Researcher: The target is BamE, an outer membrane protein assembly factor from Rhodocytophaga, possibly just one domain of it. The binder is a nanobody, numbered sequentially.

Target: MKYGLLLGLVLLCACSDSKTFVNFDHQLWQQDKMACQGIRSKLAVDFENIRRELLGYSQQDIIDVLGKPDIQLLSERTQKFYVYFIETGSQCKGDTGNSKAKTVSVRFNAMGLASEIIYAQGKPL

Starting nanobody: QVQLVESGGGLVQVGGSLRLSCVVSGSFDDSNVVGWYRQAPGKRREMVADILPNGKTLYAGSVKGRFTISRDNAKKTSYLQMNNVKPEDTGVYYCRLLADRFYWGQGTQVTVSS

What is the site like?

Modeller: It is mostly helical. The target's hydrophobic L28, I39 and L43 lie among polar Q31, acidic D25 on a loop, and basic K42. All structures and outcomes here are computed predictions, not measurements.

Researcher: What does D50L+L58Q do in the binder's CDR2?

Modeller: It is predicted to impair binding. In the reference, our best design so far, D50 sits near the target's like-charged D25, and L58 packs against the target's Q31. Removing the acid could ease repulsion, while glutamine gives up a hydrophobic surface. The candidate has no reliable pose, so the cause is unclear.

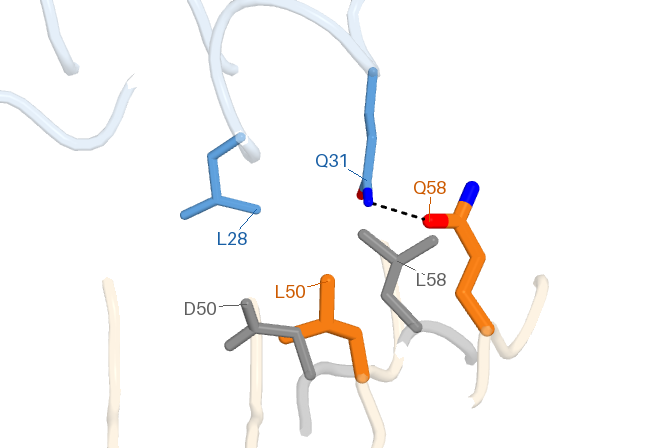
D50L+L58Q near target L28 and Q31, with old side chains gray, new ones orange and target residues blue. Throughout, dashed lines are the polar contacts of just the one model drawn; the text counts only contacts that most of the models share.

Researcher: And D50V+N54K+A99E, spanning CDR2 and CDR3?

Modeller: That comes out behind in the prediction. The binder's N54 only grazes the target's Q37, and A99 hydrogen-bonds to the target's K42 through its backbone. Glutamate might seem a natural partner for that lysine, but no dependable pose supports the pairing.

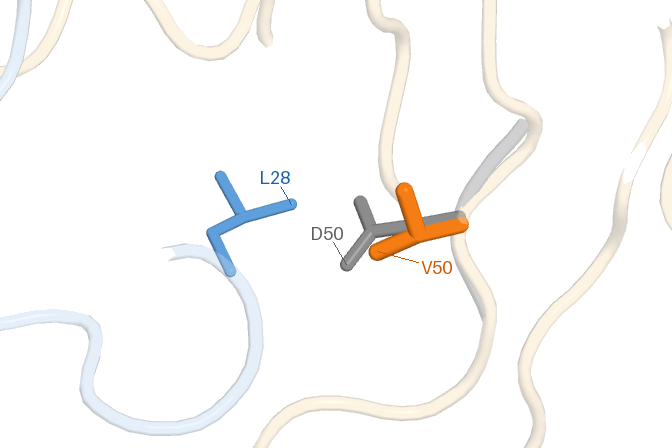
D50V laid onto the reference pose, near target L28.

Researcher: What about R96K+L98P in CDR3?

Modeller: It is expected to hurt. The binder's R96 forms a salt bridge with the target's D25, and L98 rests against K42. Lysine keeps the charge but offers fewer hydrogen bonds, and proline constrains the backbone. Either could explain the uncertain placement.

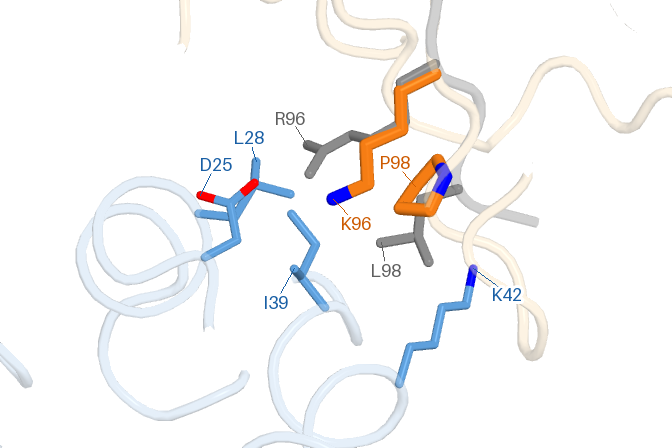
R96K+L98P laid onto the reference pose, with target D25, L28, I39 and K42.

Researcher: How does L58Y+L98M fare?

Modeller: It is predicted to be strongly deleterious, with no convincing pose. These leucines pack against the target's Q31 and K42, respectively. A bulky ring or a longer, flexible chain may fit those surfaces less well.

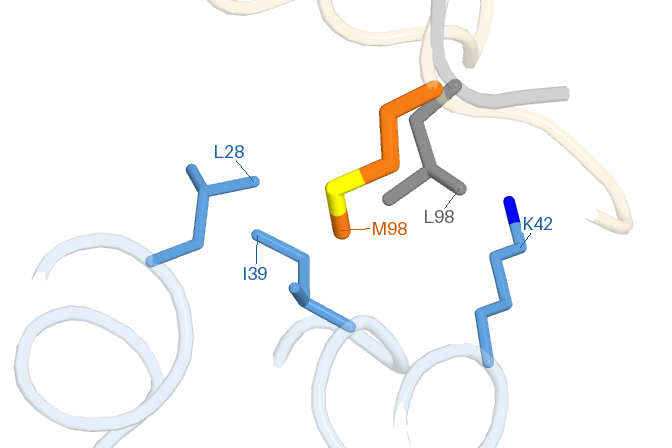
L98M laid onto the reference pose, with target L28, I39 and K42.

Researcher: What happens with V33Y in CDR1?

Modeller: The prediction puts it far behind. Valine nestles against the target's L28 and I39, whereas the tyrosine candidate finds no settled position. I infer that this hydrophobic spot lacks room for a large ring.

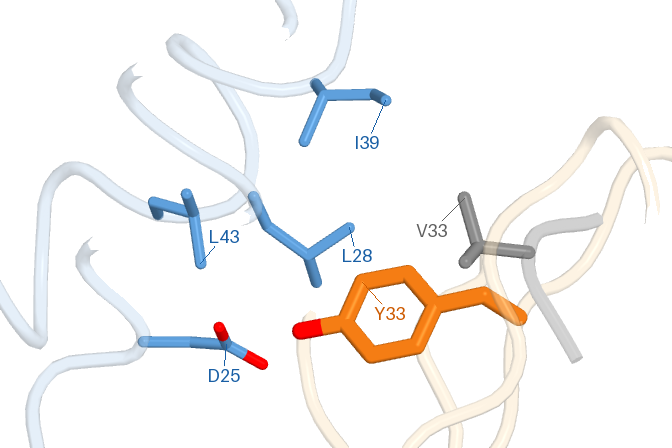
V33Y with target D25, L28, I39 and L43.

Researcher: And L52H in CDR2?

Modeller: It is expected to hurt badly. Leucine lies against the target's Q31, and with histidine the pose becomes unreliable. A flat, polar ring probably cannot reproduce that aliphatic packing, even against a polar residue.

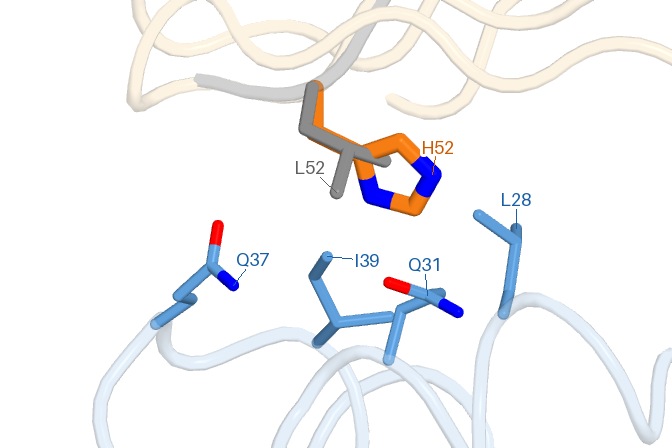
L52H laid onto the reference pose, with target L28, Q31, Q37 and I39.

Researcher: What about S31Y+K56Q+L58Y, across CDR1 and CDR2?

Modeller: Together they are predicted to be damaging. The binder's S31 brushes the target's K42, while K56 hydrogen-bonds to the target's Q31 and L58 packs against it. Two added rings might crowd the interface, but without a trustworthy pose I cannot single out a change.

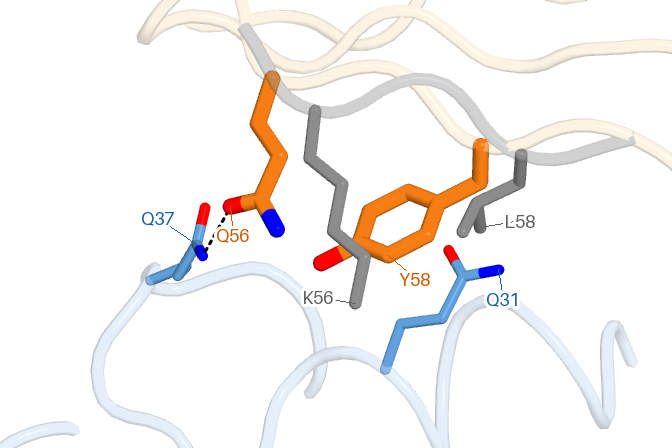
K56Q and L58Y with target Q31 and Q37.

Researcher: How about N54Y+L98D?

Modeller: It is predicted to impair binding severely, and no clear pose emerges. Tyrosine adds bulk beside the target's Q37. Aspartate could in principle attract K42, but it sacrifices the leucine that packs there. A lysine's long hydrocarbon stem can make a nonpolar neighbour useful.

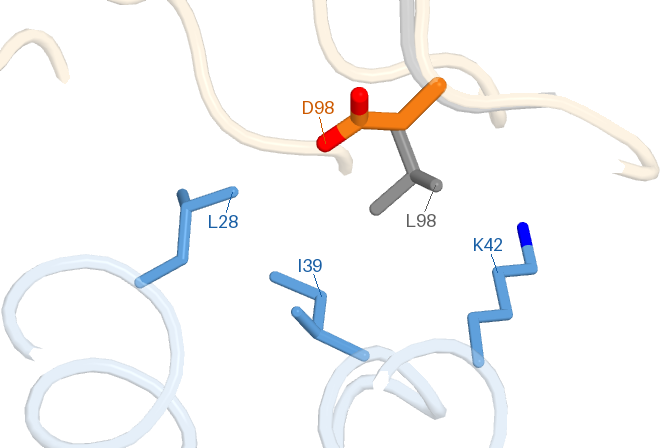
L98D laid onto the reference pose, with target L28, I39 and K42.

Researcher: What does D30S+N32D do in CDR1?

Modeller: It is predicted to be beneficial and becomes the reference. Neither position touches the target steadily, before or after. Elsewhere, the binder's L52 gains packing on the target's I39, L58 on L28, and Y59 makes a backbone hydrogen bond to Q27. Moving the negative charge may reseat the loops, though the contacts do not show how.

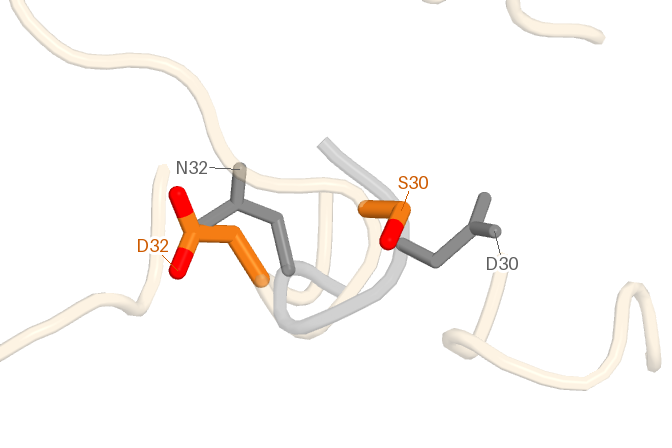
D30S+N32D, with no target residue close enough to draw.

Researcher: And S31T, between those two?

Modeller: It is predicted to improve binding, so it carries forward. Serine scarcely reaches the target's K42, but threonine hydrogen-bonds to it through both backbone and side chain. The binder's D32 gains a salt bridge to K42, P53 packs on I39, and N54's backbone bonds to Q37. Some packing on the target's V22, L28 and Q31 is lost. The extra methyl group may steady the loop.

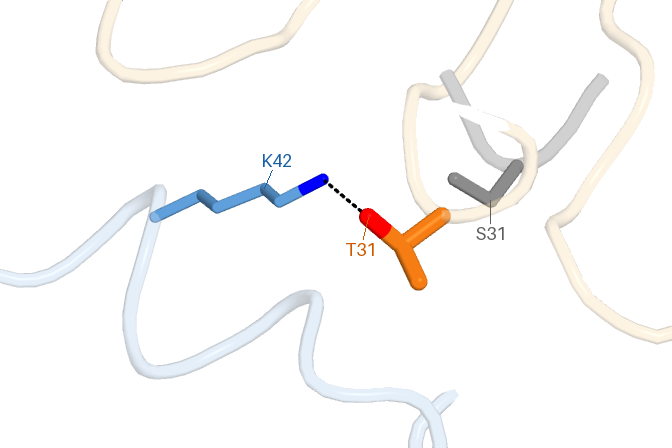
S31T with target K42.

Researcher: What about D50S+K56L+A99S?

Modeller: That falls far behind in the prediction, without a credible pose. D50, although near the target's D25, packs on L28 in this reference, and serine may cover it less well. Leucine cannot make K56's hydrogen bond to Q31. A99 has only a faint contact with K42 to lose.

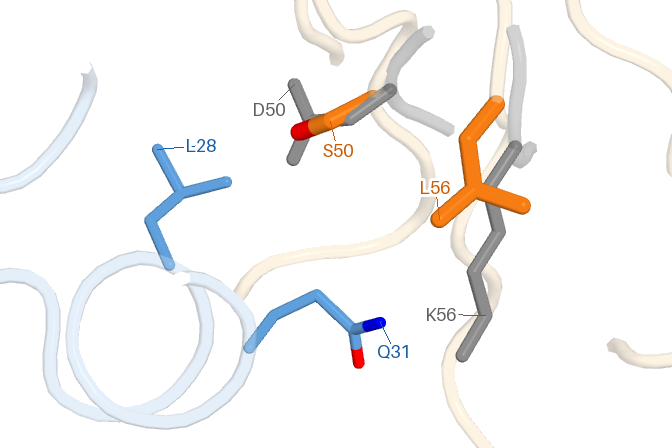
D50S and K56L with target L28 and Q31.

Researcher: And A99I+D100S in CDR3?

Modeller: The pair is predicted to be very damaging. Isoleucine, like alanine, only skims the target's K42, and serine loses D100's light contact with it. The binder's D32 salt bridge, P53 packing on I39 and N54 backbone bond to Q37 disappear, while packing on the target's V22, L28 and Q31 returns. Removing an acid near K42 may contribute to that shift.

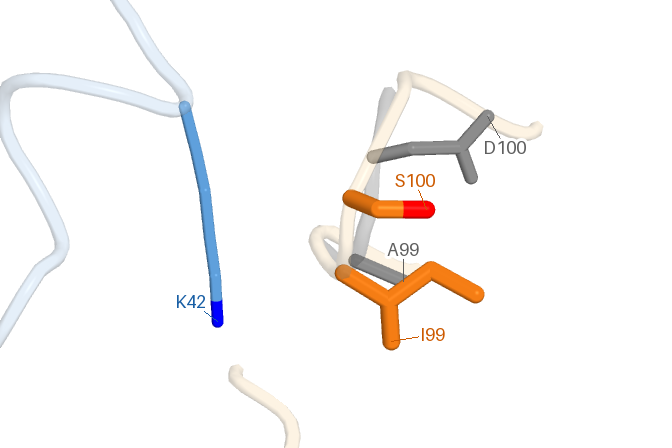
A99I+D100S with target K42.

Researcher: How does T31S+K56S+D100E compare?

Modeller: It is expected to hurt. S31 keeps only the backbone bond to the target's K42, S56 loses the bond to Q31, and E100 makes no steady contact. The D32 salt bridge and some packing on the target's Q31 and I39 also go. New packing on V22 and L28 apparently does not compensate.

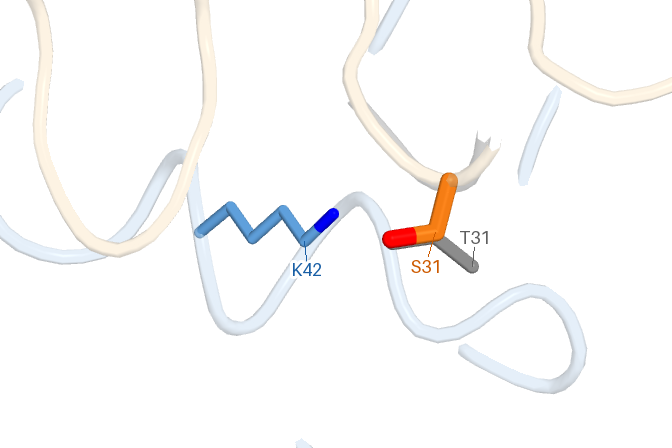
T31S with target K42, the old binder laid onto the new pose.

Researcher: What about T57K+L58V+A99V?

Modeller: This is predicted to be advantageous and becomes the reference. Position 57 has no steady contact either way. V58 keeps leucine's packing on the target's Q31 but gives up Q27, and V99 forms a backbone hydrogen bond to K42. The binder's L52 and P53 gain packing on Q37, and D50 no longer sits close to D25, though L98 loses contact with L43. Compact valines may allow a better seating, but no change is isolated.

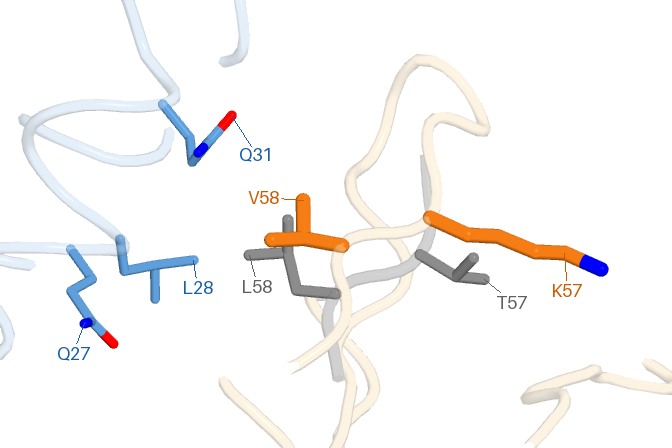
T57K+L58V with target Q27, L28 and Q31.

Researcher: And T31S alone?

Modeller: It is predicted to be neutral, and the reference keeps threonine. Here both residues hold the target's K42 only through the backbone. Threonine's earlier advantage therefore seems to depend on its surroundings.

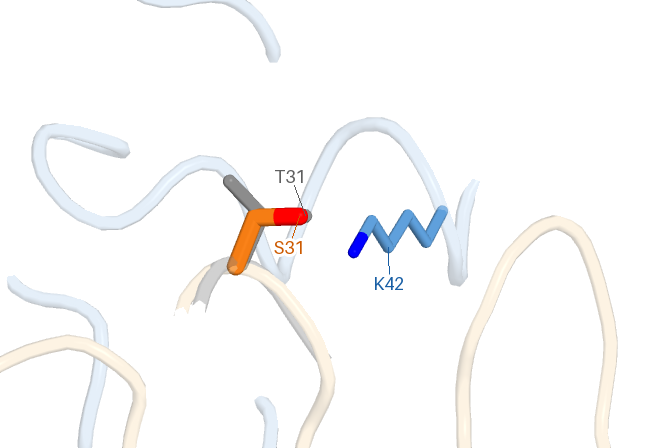
T31S with target K42.

Researcher: What about T31I?

Modeller: It is predicted to be highly deleterious. The backbone bond to the target's K42 vanishes, and isoleucine makes no steady contact. Since serine suffices, the larger size or missing hydroxyl probably displaces the loop.

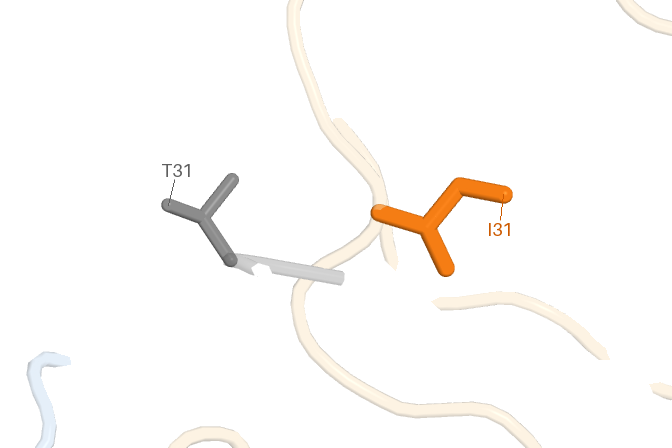
T31I, the old binder laid onto the new pose, with no target residue close enough to draw.

Researcher: And L52Y+P53V+K56Y in CDR2?

Modeller: It comes out far behind in the prediction, with no reliable pose. In the reference, L52 and P53 together cover the target's Q31, Q37 and I39, while K56 hydrogen-bonds to Q31. Adding two rings and removing proline's rigidity may disrupt that fit.

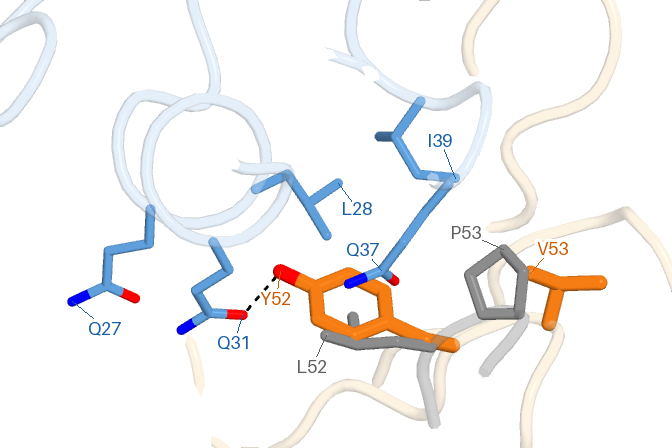
L52Y and P53V with target Q27, L28, Q31, Q37 and I39.

Researcher: Which design is best overall?

Modeller: The one carrying D30S+S31T+N32D+T57K+L58V+A99V. It is predicted to bind far better than the start, with a confidently modelled interface.

Final nanobody: QVQLVESGGGLVQVGGSLRLSCVVSGSFDSTDVVGWYRQAPGKRREMVADILPNGKKVYAGSVKGRFTISRDNAKKTSYLQMNNVKPEDTGVYYCRLLVDRFYWGQGTQVTVSS

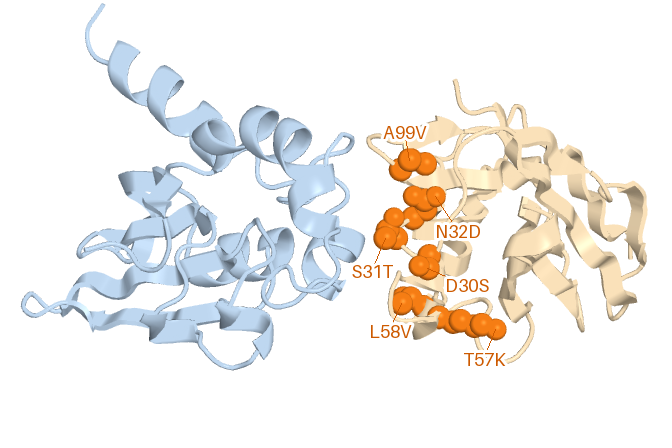
The final complex, target pale blue and binder pale orange, with side chains that differ from the start as orange spheres.

Researcher: What does this target want from a binder?

Modeller: The predictions favor hydrophobic cover for the target's L28, I39 and L43, supplied by the binder's V33, P53 and F102. The target's D25 pairs with R96 and framework Y37, although Y37 and F102 are never varied. The target's Q31 and Q37 take aliphatic packing from L52 and V58, plus hydrogen bonds from K56 and N54. Its K42 takes packing from L98 and backbone bonds from V99 and position 31, where a small hydroxyl-bearing side chain is favored.

The clearest things to avoid are tyrosine at binder position 33, histidine at 52 and isoleucine at 31. Replacing D50, K56 or L98, or placing tyrosine at 58, also accompanies predicted losses, but only in combinations. Overall, the predictions favor compact side chains that preserve the polar contacts over added aromatic bulk.